# A nanobody against a Chryseobacterium putative nucleic acid-binding Zn-ribbon protein

Target: MKNHYFAGIFGVSLLFFSLNAKAQMQDVTAMTQQRDVLKLHTELMDRQISLEKEKQNNAKILGKTEGLNSQSERKTDKFSSSDPDSTAKDAKKTAKLLKQTESANRELDKSNNRIANIEGEIKKLQVKLEKLRYTVDIKEK

Starting nanobody, numbered sequentially along the chain: QVQLVESGGGLVQAEGSLRLSCLVSGDTRRLRNVGWYRQAPGKQREFVARILSEQTAFYADSVRGRFTISKDNSKKTLYLQMGSLQPEDTAVYYCRLYGSRFYWGQGTQVTVSS

Predicted complex (target, then binder):
């Protein structure tokens, strides 16, 4: 076996490996960027689903809050005209209803805040996606 | 201490359009939480529309696709654009700050003739 044949084959193999390694790294880079875009898109979809779920919850809480507000308004009017003998029981029931109404109003406010937080997360993900797509578009020209 | 002033009500023919405005004064943090309600004669007040942000609005099924809620935070004003109005839309329309039992405007009458 000739050493210059072995050296020639080894030299061609090294050049072929170098060219293949560069092509393989470019493919890996493109695949990695595509994966990162897909990850961000998946996270965005997850946040959008969470937003829709919280909107549905928000509408349910609003319905409860408005029902309790209506009851509390009627009860307060009736209480001011109540018979003295029944006033202690009615005052306790009215106070409980007003506390429930206040609690429901706080739940609605908390749900509104959760929606605002999810919207902020969506906006951040959209900015990240636009930056990543812009970078990919420039490199692929 | 919040004040709500509605305007833009009136008489309009069926299929017509009307735009309601609500000026909100006081604590502006609650502008995210302002909406429109209505009360027809002999009925309970009902939800119409509410807006939290430019991207998040809620509508009653009866007005979806016909009414559009919007707001202008710099003017502290809430709007309700009402299109394709029908006689059943006749009601007193109220602006309301969400989460307050007692923050209602005086209301503005909308009357839709057939």
């Amino acid at each position: 076996m000739k050493n210059h044949y072995f050296a020639g084959i080894f030299g061609v193999s090294l050049l072929f490996f170098s060219l293949n390694a560069k092509a393989q790294m470019q493919d890996v880079t493109a695949m990695t960027q595509q994966r990162d875009v897909l990850k961000l898109h998946t996270e965005l979809m997850d946040r959008q689903i969470s937003l829709e779920k919280e909107k549905q919850n928000n509408a349910k809480i609003l319905g409860k809050t408005e029902g309790l507000n209506s009851q509390s308004e009627r009860k307060t009017d009736k209480f001011s005209s109540s018979d003295p003998d029944s006033t202690a029981k009615d005052a306790k029931k009215t106070a409980k209803l007003l506390k429930q109404t206040e609690s429901a109003n706080r739940e609605l406010d908390k749900s509104n805040n959760r929606i605002a937080n999810i919207e902020g997360e969506i906006k951040k993900l959209q900015v990240k996606l636009e930056k990543l797509r812009y970078t990919v578009d420039i490199k692929e020209k | 201490q919040v004040q709500l002033v509605e305007s833009g009500g009136g008489l309009v023919q069926a299929e017509g359009s009307l735009r309601l405005s609500c000026l909100v004064s006081g604590d502006t943090r609650r502008l995210r939480n302002v909406g429109w309600y209505r009360q027809a004669p002999g009925k309970q007040r009902e939800f119409v529309a509410r807006i939290l942000s430019e991207q998040t609005a809620f509508y009653a099924d009866s007005v979806r696709g016909r009414f559009t809620i919007s707001k202008d935070n710099s003017k502290k004003t809430l709007y309700l654009q009402m299109g394709s109005l029908q006689p059943e839309d006749t009601a007193v329309y109220y602006c309301r700050l969400y989460g307050s039992r007692f923050y209602w405007g005086q209301g503005t009458q909308v009357t839709v003739s057939s």

All structures and outcomes here are computed predictions of the interface, not laboratory measurements.

## CDR2 and the neighbouring loops

The first candidate carried S53I, in CDR2, where the serine had formed a hydrogen bond with target E119. According to the structural model, the change greatly decreased binding, and no reliable complex emerged. Isoleucine has no hydroxyl, so it probably left the glutamate without a partner while adding bulk beside it.

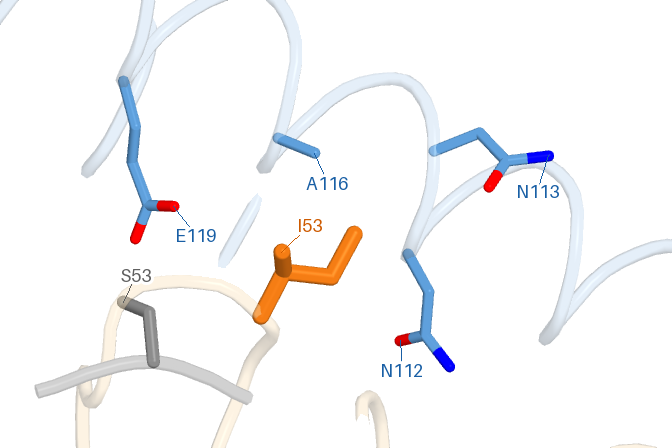
S53I laid onto the earlier pose, with the old side chain gray, the new one orange, and target N112, N113, A116 and E119 blue. Throughout, dashed lines are the polar contacts of just the one model drawn; a bond that most other predictions lack is treated as absent in the text.

The next candidate combined F58L in CDR2 with R101P in CDR3. F58 had packed against target K55 and N58, while R101 had no stable contact. Carrying both changes, the binder was predicted to bind worse than the starting design. L58 only grazed target K55 and A59, and P101 rested against target N69 and S72. Losing the aromatic surface may have outweighed the proline's contacts, though either change could have been responsible.

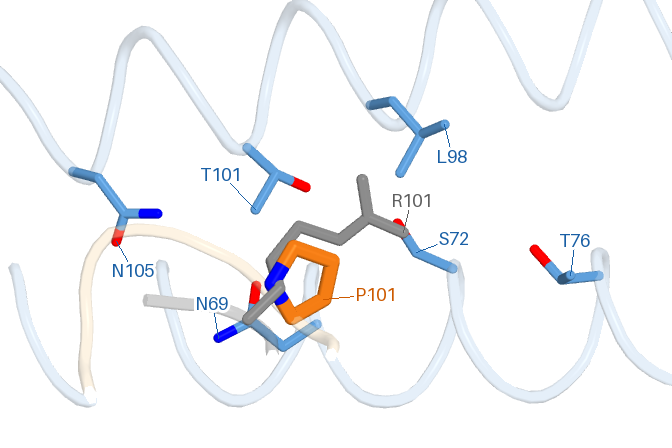
R101P with target N69, S72, T76, L98, T101 and N105.

N33D changed a CDR1 asparagine that hydrogen-bonded to target N112. The prediction placed this candidate above the starting design, making it the best design so far. D33 kept the bond, binder Q55 gained contact with target E119, and framework Y37 lost its packing on target E66. A carboxylate may accept a hydrogen bond from the target's amide more strongly, although the contacts alone did not explain the gain.

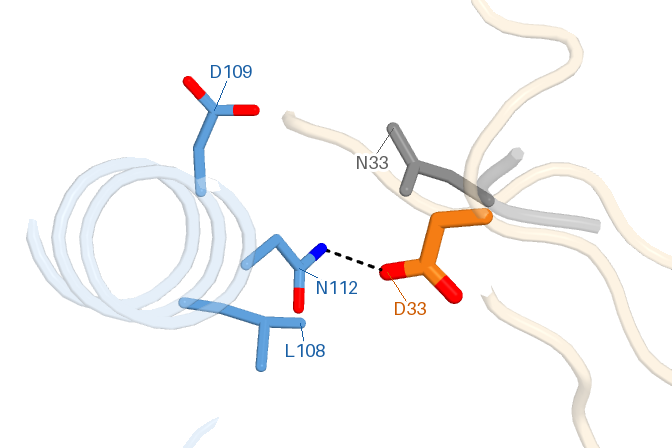
N33D with target L108, D109 and N112.

F58K, made with D33 in place, replaced the ring that lay against target K55 and N58. Predicted binding was severely impaired, and the model could not place the binder with confidence. Lysine likely failed twice over, removing a flat packing surface and bringing a positive charge close to the target's own lysine.

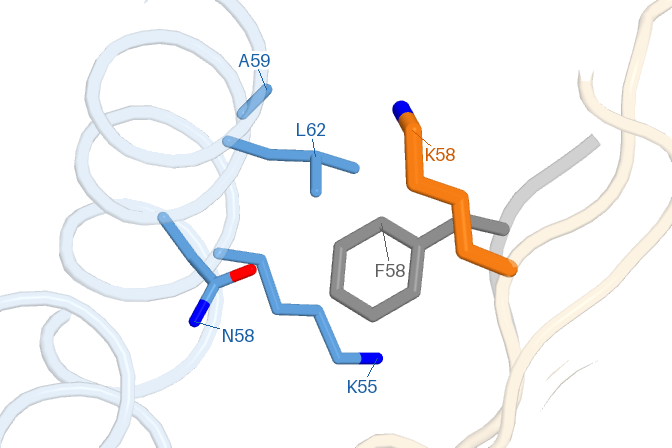
F58K with target K55, N58, A59 and L62.

T56Q and A57W were tried together in CDR2. T56 had packed against target K55 and I115 and hydrogen-bonded to E119, whereas A57 only brushed target K55. Modelled binding worsened sharply, leaving no dependable pose. Threonine offers a methyl and a hydroxyl on one short side chain, an arrangement glutamine cannot copy, but the bulky tryptophan could also have been at fault.

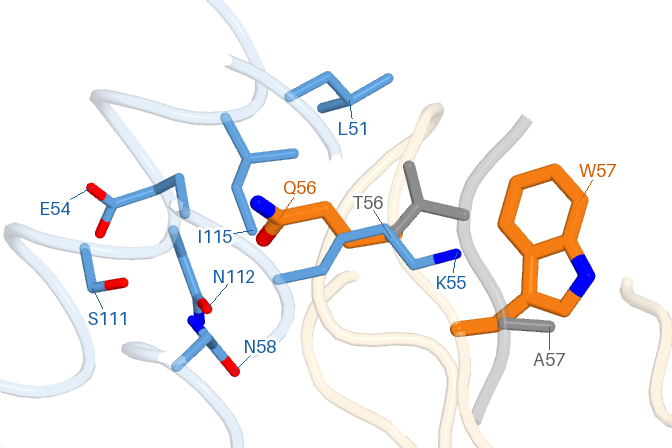
T56Q and A57W laid onto the earlier pose, with target L51, E54, K55, N58, S111, N112 and I115.

Another CDR2 candidate paired L52M with S53M. L52 had packed against target N112 and I115, and S53 held its bond to target E119. The pair was expected to make the binder bind far worse, and its position on the target became uncertain. As with S53I, the serine hydroxyl was gone, which suggested a shared cause, though a contribution from L52M could not be excluded.

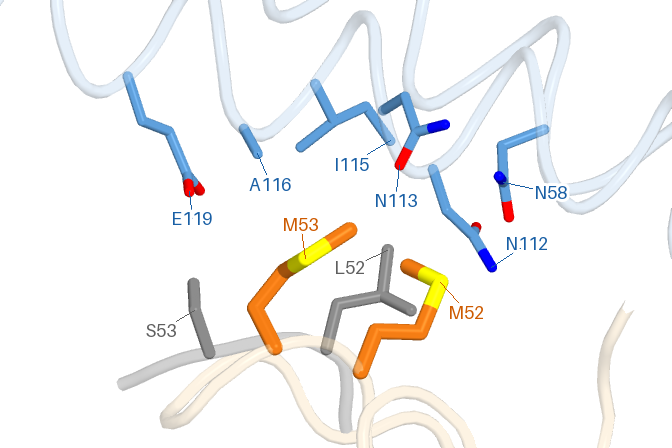
L52M and S53M with target N58, N112, N113, I115, A116 and E119.

## Contacts with the target helix around D109

R32F in CDR1 was combined with R96P in CDR3. R32 had formed a salt bridge with target D109 and a hydrogen bond with N113, and R96 a salt bridge with target E66. In the structural model, these changes decreased binding drastically, and no convincing complex formed. Both charge pairs were removed at once, and proline may also have distorted the base of CDR3, so the loss could not be assigned to either change.

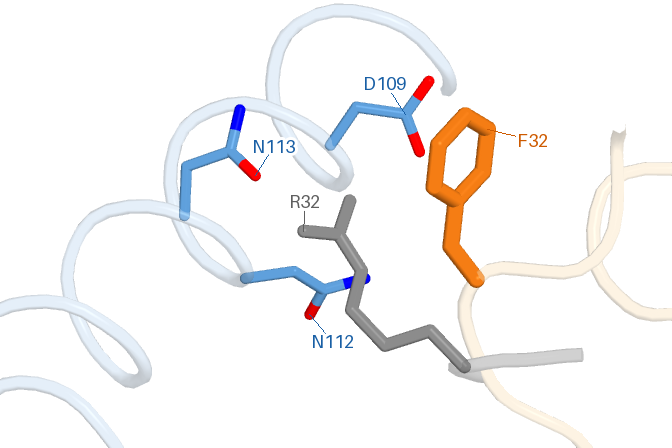
R32F with target D109, N112 and N113.

S100G removed a CDR3 side chain from a residue that had only lightly touched target N105. With glycine there, the binder was predicted to bind better, and this candidate became the best design so far. G100 itself merely skimmed target N105 and D109. However, binder Y98 gained a hydrogen bond to the backbone of target N105 and packing against L108, and Y37 regained its contact with target E66. In exchange, Y98 left target L62 and F58 left target N58. Glycine's backbone freedom probably let the loop settle differently, benefiting its neighbours.

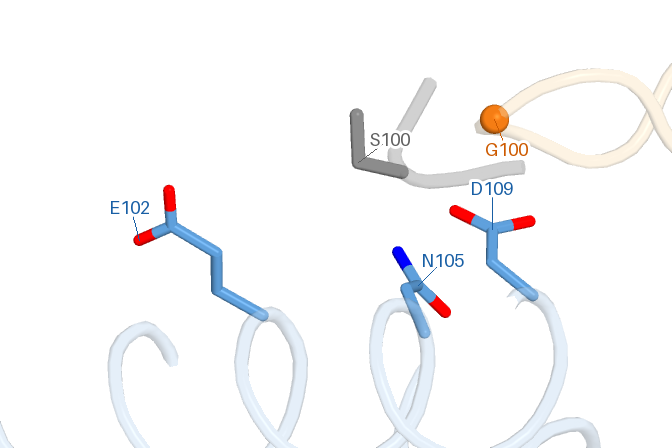
S100G with target E102, N105 and D109.

## The surface around target K55

Building on D33 and G100, the next candidate added A57K and F58W. A57 had made slight contact with target K55, and F58 packed against the same lysine. The calculation placed the pair above the best design so far, and both changes were carried forward. K57 hydrogen-bonded to target K55 through its own backbone. W58 bonded to the backbone of target K55 and packed against K55, N58 and I115.

Tryptophan offers a broader ring than phenylalanine, plus an NH that can donate a hydrogen bond. That would fit the poorer results of the candidates with leucine or lysine at position 58, but without a test of F58W alone, the credit belonged to the pair.

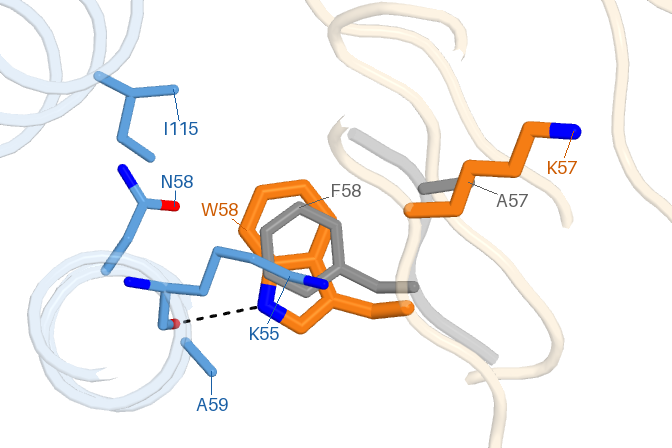
A57K and F58W with target K55, N58, A59 and I115.

## CDR3 and CDR1 along the target helices

G99R put a long, charged side chain at a CDR3 position that by then had no persistent target contact. Predicted binding was essentially preserved, and the change was not kept. R99 found no lasting partner either, so it presumably pointed into solvent.

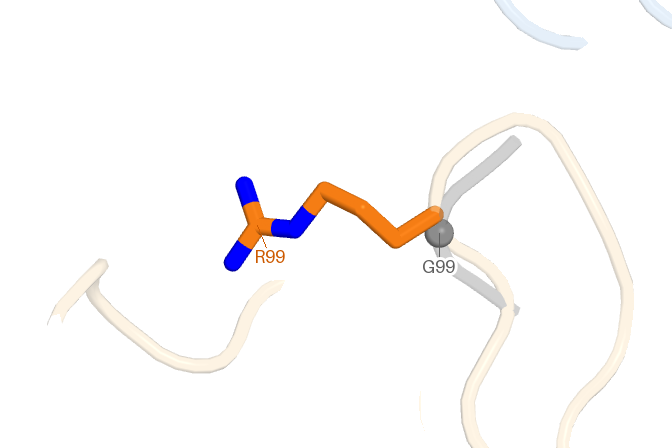
G99R, with no target residue close enough to be drawn.

R32L changed the CDR1 arginine that, in the best design so far, hydrogen-bonded to target N113. Computed binding worsened greatly, with no trustworthy placement of the binder. Leucine can neither donate that bond nor complement the nearby target D109. This single change suggested that losing R32 could by itself have accounted for the earlier result with R32F and R96P.

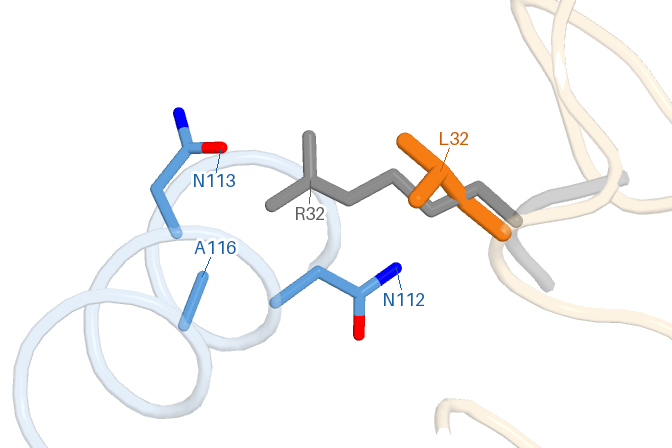
R32L laid onto the earlier pose, with target N112, N113 and A116.

F102R replaced a CDR3 ring that had packed against target L62, T65, E66 and N69. The change was predicted to make the binder bind worse. R102 instead touched target S70 and formed a salt bridge with E73. Binder R32 regained its bridge to target D109 and Y98 packed on target L62 and E66, but Y37 lost its hold on target E66 and Y98 its bond to the target N105 backbone. The new charge pairs apparently did not repay the loss of a ring spread along the helix.

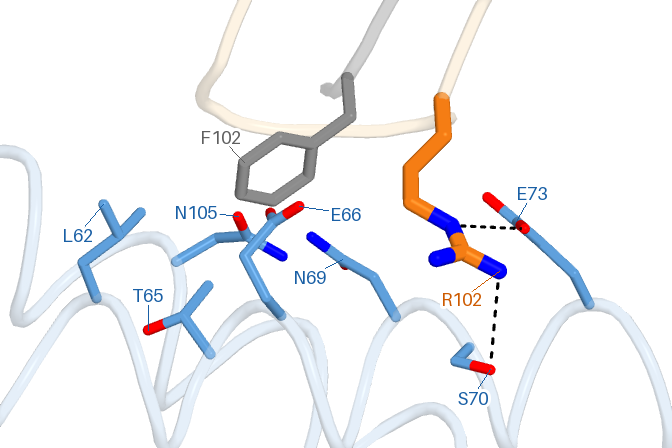
F102R with target L62, T65, E66, N69, S70, E73 and N105.

## The rim and centre of the interface

R30V in CDR1 came with Q55V in CDR2. R30 had no regular contact, and Q55 just reached target L51 and E119. According to the model, the pair decreased binding. V30 remained without a partner, while V55 packed against target E119. These contacts did not explain the decline.

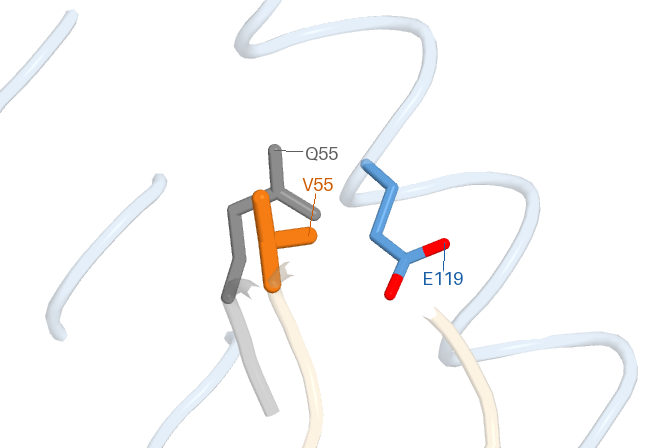
Q55V with target E119.

R50L changed a CDR2 arginine that hydrogen-bonded to target N58 and N112 and packed against L62. Carrying leucine there, the binder was expected to bind far worse than the best design so far, and the model found no settled pose. Arginine's long chain and several hydrogen-bond donors had let it span two helical segments, which a short, nonpolar side chain probably could not do.

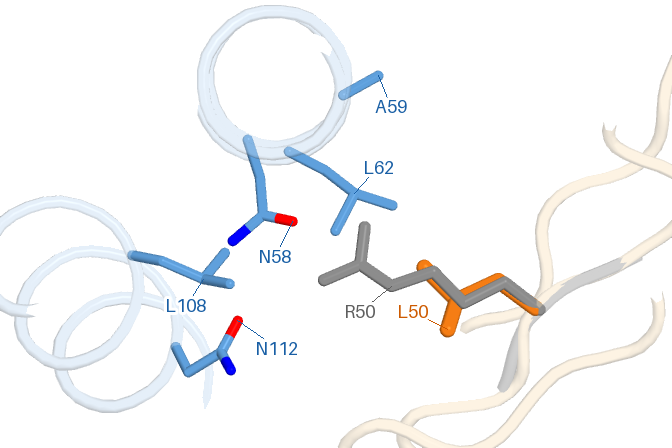
R50L laid onto the earlier pose, with target N58, A59, L62, L108 and N112.

Y98T shortened a CDR3 residue that had packed against target N105, L108 and D109 and hydrogen-bonded to D109 and the N105 backbone. The prediction put it below the best design so far. T98 touched only target L62, and binder F102 lost its packing on target L62 and T65. Threonine kept a hydroxyl but evidently lacked the reach and surface of tyrosine.

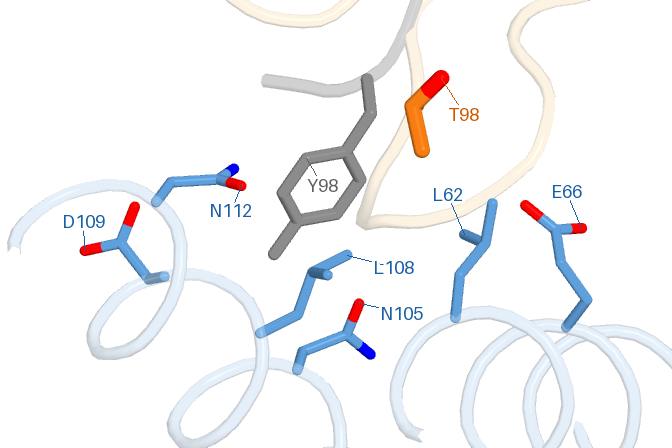
Y98T with target L62, E66, N105, L108, D109 and N112.

L52V and Q55V were combined in CDR2. L52 had packed against target N112 and I115, and Q55 had lightly touched target L51 and E119. Modelled binding was about the same, so neither change was kept. V52 retained both contacts, and V55 packed against target E119. The backbones of binder residues 54 and 55 bonded to that glutamate, and small packing gains by D33 and S53 came with a loss of packing by Y37. Position 52 thus seemed to accept a smaller branched side chain, and Q55V was not necessarily the cause of the earlier decline with R30V.

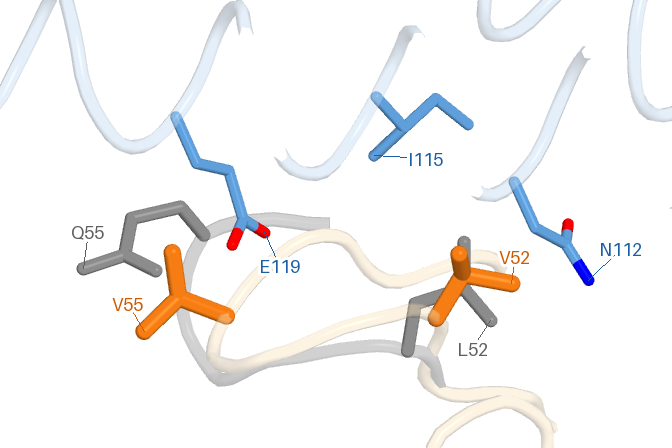
L52V and Q55V with target N112, I115 and E119.

## The resulting design and the target's preferences

The best design overall carried N33D, A57K, F58W and S100G. It had a confidently modelled interface and was predicted to bind far better than the starting nanobody.

Its sequence: QVQLVESGGGLVQAEGSLRLSCLVSGDTRRLRDVGWYRQAPGKQREFVARILSEQTKWYADSVRGRFTISKDNSKKTLYLQMGSLQPEDTAVYYCRLYGGRFYWGQGTQVTVSS

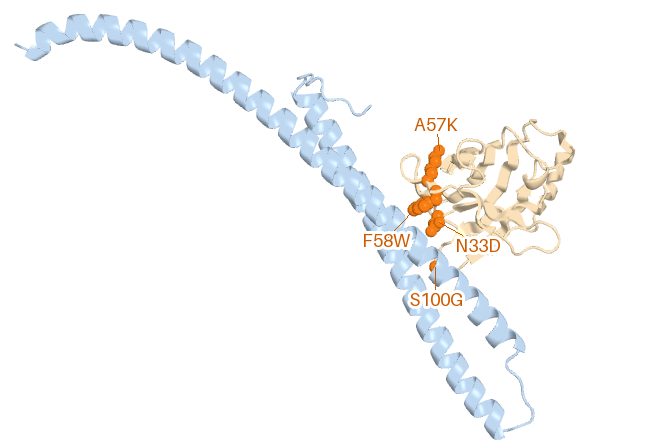
The final complex, with the target pale blue, the binder pale orange, and side chains that differ from the start as orange spheres.

The predictions favored polar side chains of the right reach on this helical surface: R50 between target N58 and N112, R32 at target N113, D33 at target N112, and the small hydroxyl-bearing S53 at target E119. T56 also bonded to that glutamate, though it was changed only in a pair.

They also favored broad aromatic rings against the helices: Y98 by target N105, L108 and D109, F102 along target L62 to N69, and W58, introduced with K57, over target K55, N58 and I115. Glycine suited position 100, leucine or valine appeared acceptable at 52, and position 99 tolerated arginine without benefit.

The changes to avoid, by these predictions, were nonpolar replacements at binder positions 32, 50 and 53, lysine at 58, and the loss of the ring at 98 or 102, even in return for a new salt bridge.